Shaping a minibinder for DhaS

DhaS is the dihydroxyacetone kinase transcriptional activator, here from an Oscillospiraceae bacterium. The site in question is made of helices and nearby loops, and it mixes aromatic and aliphatic side chains with several glutamates.

The target sequence, which may be one domain of the protein: MADSMITKQALAASIKELMEREPLSKISVGDITSNCGVNRQTFYYHFKDKYELVNWIYYTETVKLMSSFSDRAHWTDGLGALCRYMRDNKRFYINALSTPGQNSFQEYLLEFARGLVRSLAEELLGESPIGEEDLEFIADFYAFAFVGLIMKWARHGMKEEPDGYILRVKEMTDASIHYALEKYKKE

The starting design, a minibinder of 94 residues: SRRLRGRLFLLKYALLKIFFFGSYVRSMDPESRERHRRLIREEAREARREINRGAAELKREIRRAGSGRSARDMIRLVESVRRRANAVLDRILS

A model of the two together, with the target as the first chain:
Amino acid sequence: MADSMITKQALAASIKELMEREPLSKISVGDITSNCGVNRQTFYYHFKDKYELVNWIYYTETVKLMSSFSDRAHWTDGLGALCRYMRDNKRFYINALSTPGQNSFQEYLLEFARGLVRSLAEELLGESPIGEEDLEFIADFYAFAFVGLIMKWARHGMKEEPDGYILRVKEMTDASIHYALEKYKKE
Amino acid sequence: SRRLRGRLFLLKYALLKIFFFGSYVRSMDPESRERHRRLIREEAREARREINRGAAELKREIRRAGSGRSARDMIRLVESVRRRANAVLDRILS
Repeated sequence: MADSMITKQALAASIKELMEREPLSKISVGDITSNCGVNRQTFYYHFKDKYELVNWIYYTETVKLMSSFSDRAHWTDGLGALCRYMRDNKRFYINALSTPGQNSFQEYLLEFARGLVRSLAEELLGESPIGEEDLEFIADFYAFAFVGLIMKWARHGMKEEPDGYILRVKEMTDASIHYALEKYKKE
Repeated sequence: SRRLRGRLFLLKYALLKIFFFGSYVRSMDPESRERHRRLIREEAREARREINRGAAELKREIRRAGSGRSARDMIRLVESVRRRANAVLDRILS
């Protein structure tokens, strides 16, 4: 347990360091293991390939970020903090997102956004029933919009300040979600 | 009631972490998932214990604070969070 985590953290630090200098597509497992003094056999015990290692970094950094929100109560605060975190670590995220076939981060963002929208919808509905298919559609609708905008921002170098951008997303969502819920609720 | 709403949001953040865990496990190559099966299951069991304890504690606090419609609505939301978290974790543990 502790030894496995220490090894995964060393591999993660190694690939992040290399990604500051080289595109992910040009980094080999041998580069990663040589850079941190771990043999290739140990790498493959933990990860199938470098892309699984990157997915593990996405997961662990997202969990770390969620832990820092334990005192916050507002759904858009989560999106804003995520975007600030990505910008503070932009070399890793822009490099990883620029690599063809690497879409695991988008999947994590979609799950995050769906959860936030479902939570908002459930609060607004109260006891009003809604079909699960309709709730999933509403969550998807907003989640794809949020993630599409975040991915566009990230792929274009994260140049815009995230707080203003997220405020616009919040305003659009707040303005429209009540009508969507009224249309589909069953009371 | 603001204090209890804050604790409910903390529980919802715990649910989001469990969703991320589930998503990560699903994204793993099947051979990698099998290779690390014991560690994945240990993490899932720990998360299940934590969410169930947190939900039970929060429900007790809500009941102590009142018995009106607001309290019933919050208890319903706490149970929804607990059930959704356990559905993810039980799938991993099955």

Every structure here is predicted, and every verdict on binding is computed from those models rather than measured. Each candidate is made from the working design, meaning the best one so far. Mutated residues are always the binder's, and the residues they contact are the target's.

The first candidate combines F19Q and D29S. F19, in helix 1, has no steady partner, while loop residue D29 forms a salt bridge with K48 and a backbone hydrogen bond to E52, whose negative charge lies near its own. In this variant, the predicted interaction is greatly strengthened, and it becomes the working design. Q19 grazes E111, and S29 keeps the backbone bond while adding another hydrogen bond to E52. Relief of charge repulsion may outweigh the lost salt bridge, though neither mutation is tested alone.

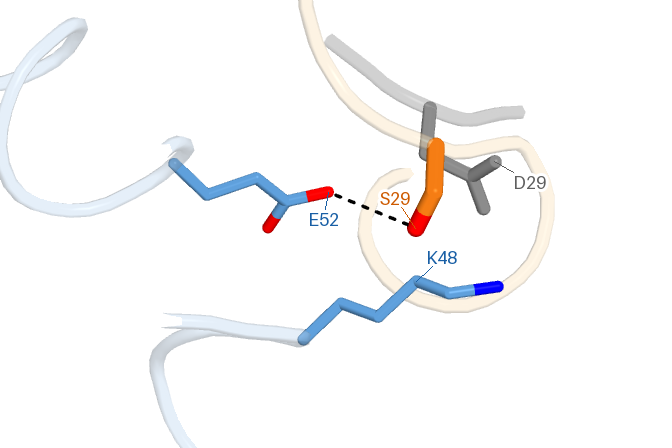
D29S beside target K48 and E52, with the old side chain gray, the new one orange and target residues blue. These views use one predicted model apiece and draw its polar contacts as dashes; only those that persist from model to model count as bonds in the text.

H36M replaces a helix 2 histidine that rests on Y45 and hydrogen bonds to its backbone. With H36M, the binder is predicted to bind less tightly. Methionine only brushes K8, and its side chain cannot donate that hydrogen bond, which probably explains the loss.

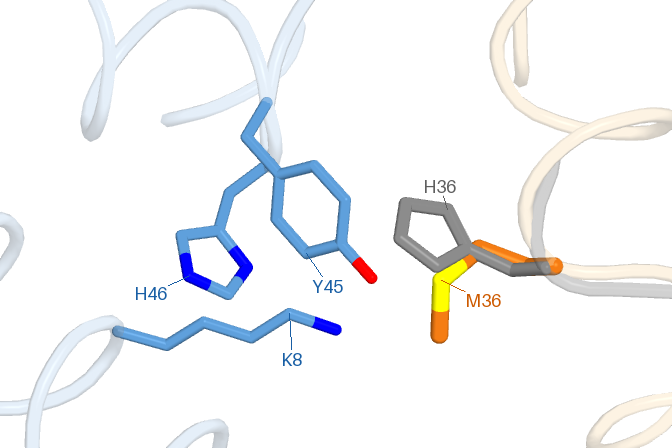
H36M with target K8, Y45 and H46.

H36N changes the same histidine, together with R84K in helix 3, where R84 lies against R118 and pairs with E122. This variant is a much weaker binder in the models. K84 keeps the salt bridge but leaves R118, and N36 makes only glancing contact with K8, Y45 and H46. Losing the hold on Y45 may again matter, but either mutation could contribute.

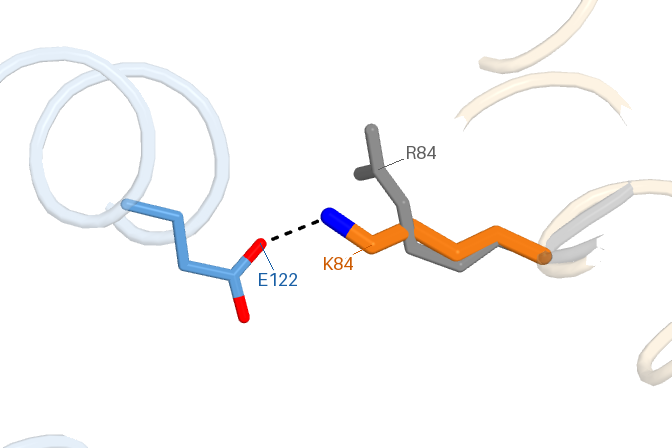
R84K near target E122, with the old binder laid onto the new pose.

K12H alters a helix 1 lysine that forms a salt bridge with E122. The computed interaction is weakened. H12 instead sits against S119 and hydrogen bonds to it, apparently a poor exchange for a positive charge beside a glutamate.

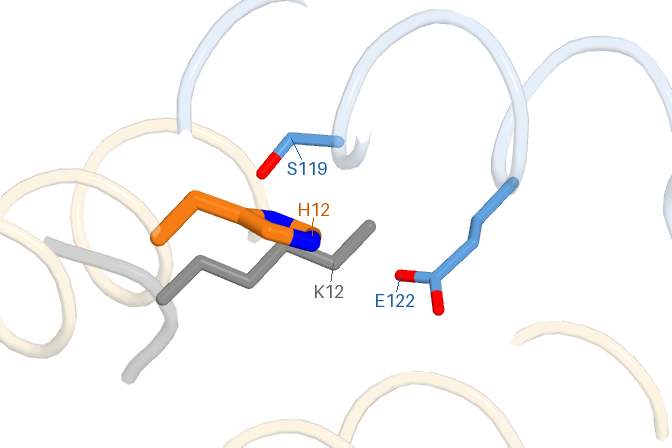
K12H with target S119 and E122.

Y24F removes the hydroxyl from a helix 1 tyrosine nestled against N55, W56 and Y59. With Y24F, the binder is expected to bind far less tightly, and it can no longer be placed reliably on the target. The hydroxyl seems important, although the tyrosine's contacts do not show why.

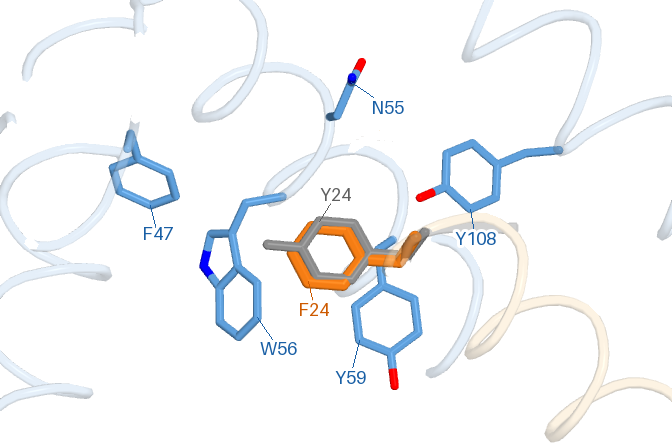
Y24F with target F47, N55, W56, Y59 and Y108.

R84D reverses the charge of the arginine that meets R118 and E122. The result is a much weaker predicted binder. D84 puts a negative charge near E122, probably turning attraction into repulsion. Elsewhere, binder H36 lets go of Y45, so the damage may not be purely local.

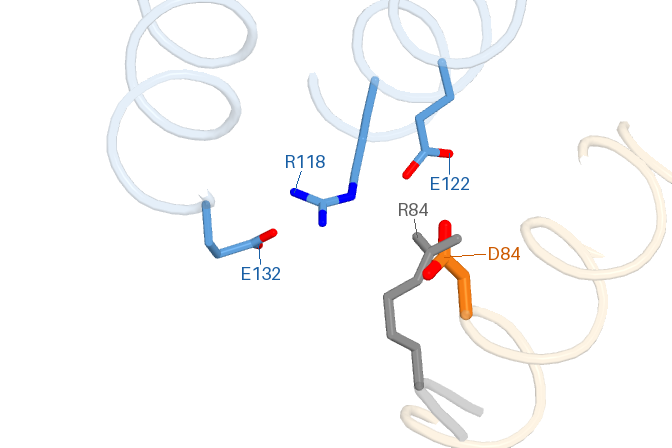
R84D with target R118, E122 and E132.

The next candidate pairs R35A, at a helix 2 residue leaning on Y45, with R84K, beside R118 and E122. The modelled interaction is greatly weakened. A35 hardly reaches Y45, and binder H36 loses its contacts there too, while K84 retains the E122 salt bridge. A loosened helix 2 is a plausible cause, but the lysine's share is unknown.

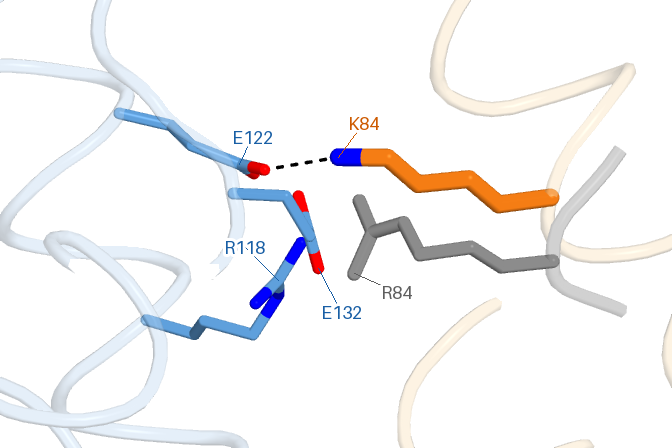
R84K with target R118, E122 and E132.

L16E changes a helix 1 leucine seated against M66, F112 and G115. With L16E, predicted binding is far looser, and no dependable bound arrangement emerges. The likely reason is the cost of pulling a charged carboxylate out of water into a hydrophobic patch.

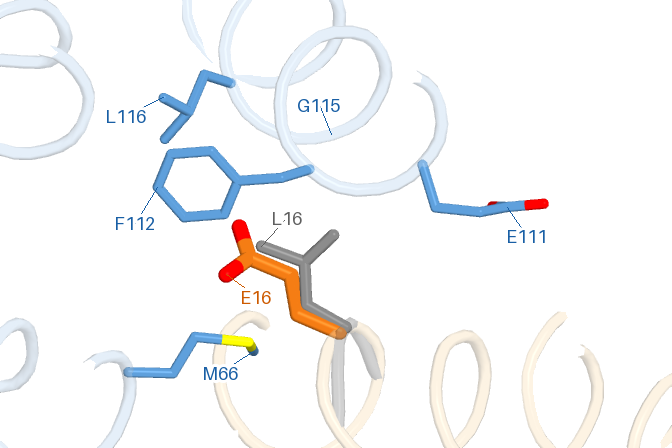
L16E laid onto the earlier design's pose, with target M66, E111, F112, G115 and L116.

K12Y puts an aromatic ring in place of the lysine paired with E122. This variant is computed to be much the weaker binder. Y12 lies on S119 and hydrogen bonds to E122. As with histidine, a neutral hydrogen bond seems unable to replace the salt bridge.

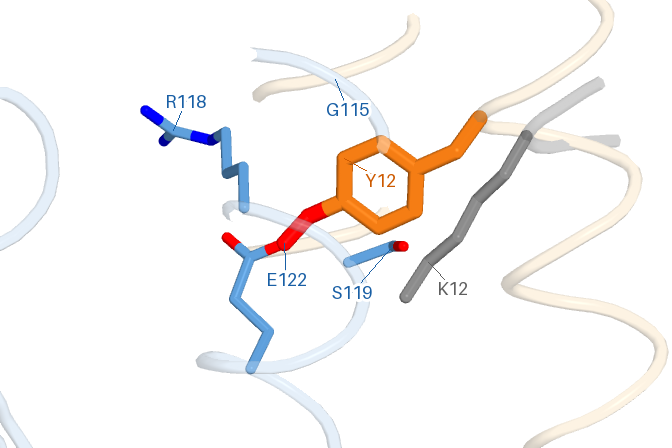
K12Y with target G115, R118, S119 and E122.

Y13L and D73R come together. Y13, in helix 1, touches F69, and D73, in helix 3, sits against the similarly charged E127. The predicted interaction is strengthened, and both mutations join the working design. L13 still touches F69, while R73 lies along G126 and E127 and hydrogen bonds to the G126 backbone. Removing an acid from beside an acidic loop plausibly helps, though the leucine may also contribute.

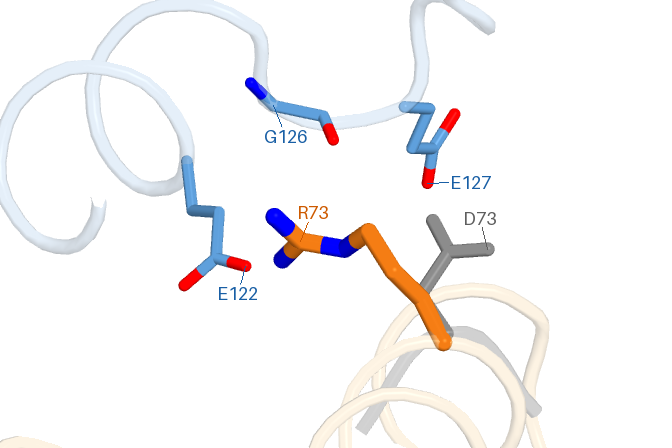
D73R with target E122, G126 and E127.

K17R and F20Y both fall in helix 1. K17 lies across V63 and M66 and hydrogen bonds to S67, while F20 is surrounded by Y59, T62, M66, Y108, E111 and F112. With this pair, the binder is expected to bind less tightly. R17 keeps only M66, and Y20 loses M66 but gains hydrogen bonds to the backbone of Y108 and F112. Those bonds may not repay the lost contacts, but the two effects cannot be separated.

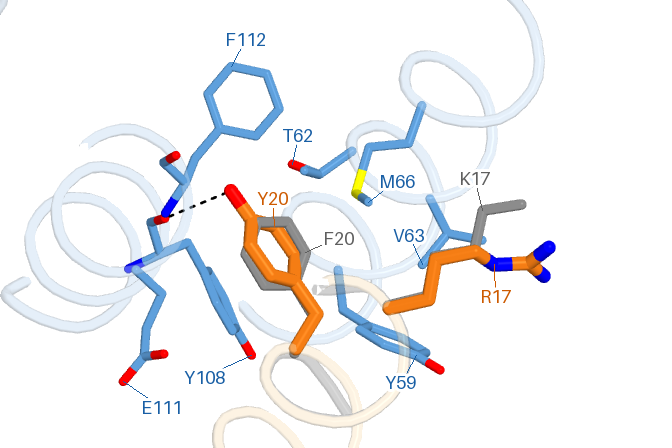
F20Y and K17R with target Y59, T62, V63, M66, Y108, E111 and F112.

S23I replaces a helix 1 serine that only skims Y108 and E111. The variant is the stronger predicted binder and becomes the working design. I23 settles against E107, Y108 and E111, and further along the helix, binder F9 and K12 gain contact with W75. The larger hydrophobic side chain probably covers surface that serine leaves open.

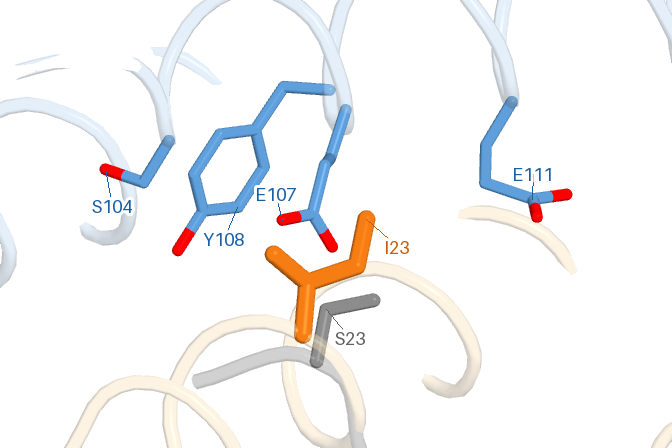
S23I with target S104, E107, Y108 and E111.

L39E and M74L change a helix 2 residue that grazes M1 and a helix 3 residue with no lasting target contact. The computed interaction is roughly preserved, and the working design stays as it is. E39 brushes S4 and L74 still has no steady partner, suggesting that both positions are peripheral.

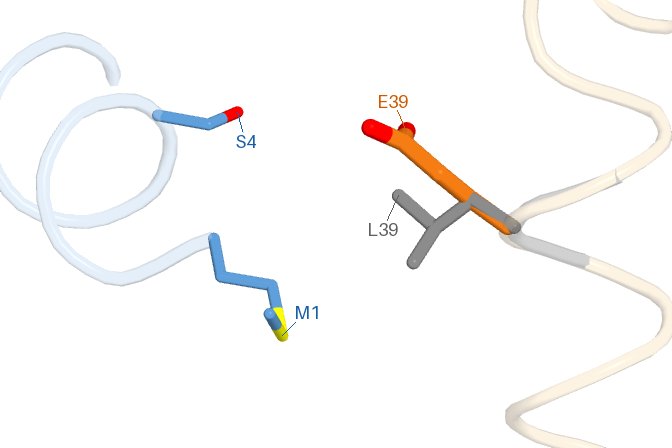
L39E with target M1 and S4.

E31Q and S32K alter neighbors in helix 2, where E31 forms a salt bridge with K48 and S32 hydrogen bonds to E52. With both, the modelled binder holds the target less tightly. Q31 has no stable contact, and K32 shifts to H46, bonding to its backbone but approaching the positive K8. Either lost interaction, or the new repulsion, could be responsible.

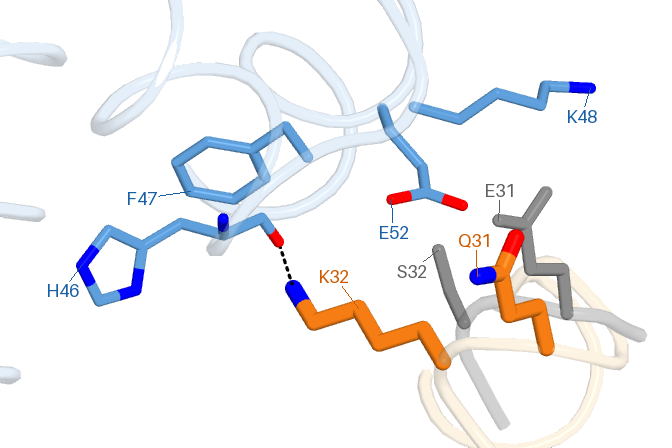
S32K and E31Q with target H46, F47, K48 and E52.

K17P and S29D change the lysine touching V63, M66 and S67 and the serine touching K48 and E52. This variant is predicted to be a far weaker binder. P17 merely grazes Y59, and D29 regains the K48 salt bridge but lacks serine's side-chain bond to E52. Proline may distort helix 1, although the aspartate could also be costly.

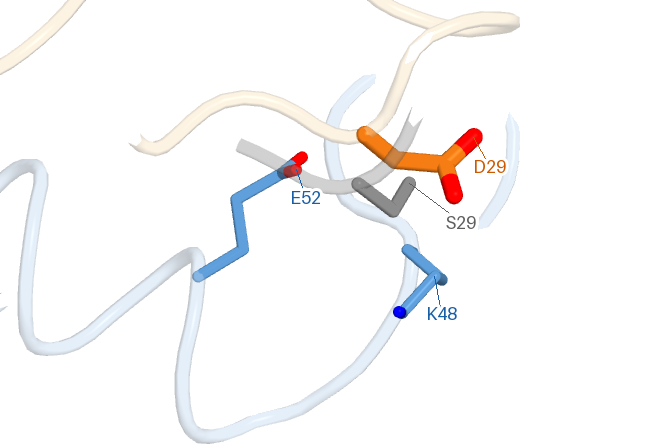
S29D with target K48 and E52.

L16V and I23F resize two helix 1 residues. L16 now touches M66, W75, E111 and F112, and I23 touches E107, Y108 and E111. The predicted interaction is weakened. F23 keeps the same partners, but V16 retains only M66, and binder F9 moves off A73, H74 and W75. Valine may be too short, though the bulkier phenylalanine could also shift the helix.

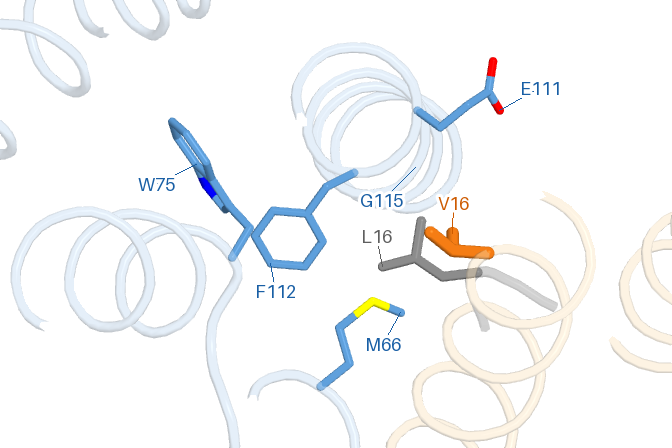
L16V with target M66, W75, E111, F112 and G115.

I23A trims the isoleucine lying on E107, Y108 and E111, while S29D replaces the serine beside K48 and E52. With these, the binder is expected to bind far less tightly. A23 scarcely reaches Y108, and D29 again trades a hydrogen bond to E52 for the K48 salt bridge. Lost packing and an acid near E52 both fit the earlier results, and either could dominate.

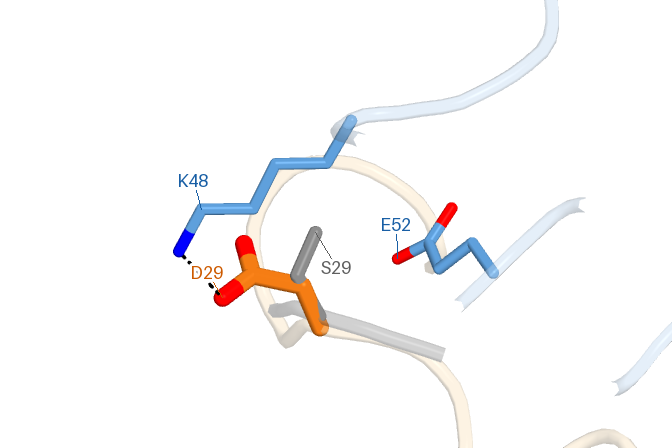
S29D in the candidate also carrying I23A, with target K48 and E52.

The best design overall is the S23I candidate, which carries Y13L, F19Q, S23I, D29S and D73R. Its predicted binding is far better than that of the start, and its interface is modelled with confidence.

Its sequence: SRRLRGRLFLLKLALLKIQFFGIYVRSMSPESRERHRRLIREEAREARREINRGAAELKREIRRAGSGRSARRMIRLVESVRRRANAVLDRILS

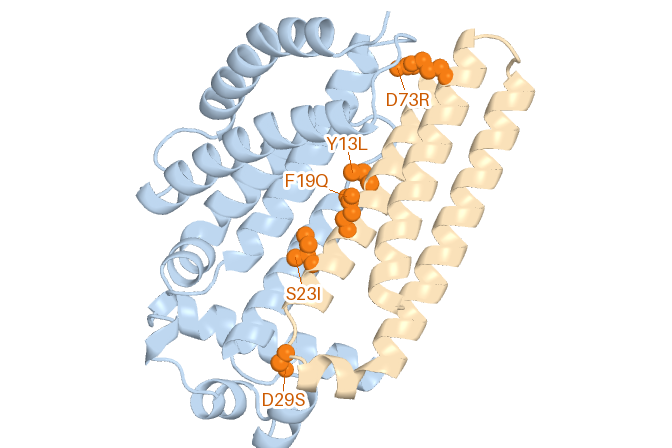
The final complex, with the target pale blue, the binder pale orange and side chains that differ from the start as orange spheres.

For DhaS, the predictions favor a binder whose first helix lays hydrophobic side chains across target Y59, M66, W75, Y108 and F112. That means leucine at binder position 16, isoleucine rather than a small residue at 23, and tyrosine, hydroxyl included, at 24. Binder K17 and F20 belong to the same face and look worth keeping, though they are changed only in double mutants.

Around that core, the models favor K12 and R84 near target E122, and H36 as a hydrogen bond partner for the backbone of target Y45. Paired mutations also point, less certainly, to serines at 29 and 32 facing target E52, and to arginine at 73 by target E127. The predictions argue against a charge in the hydrophobic patch at position 16, acids beside target glutamates at 29, 73 and 84, and probably proline within helix 1.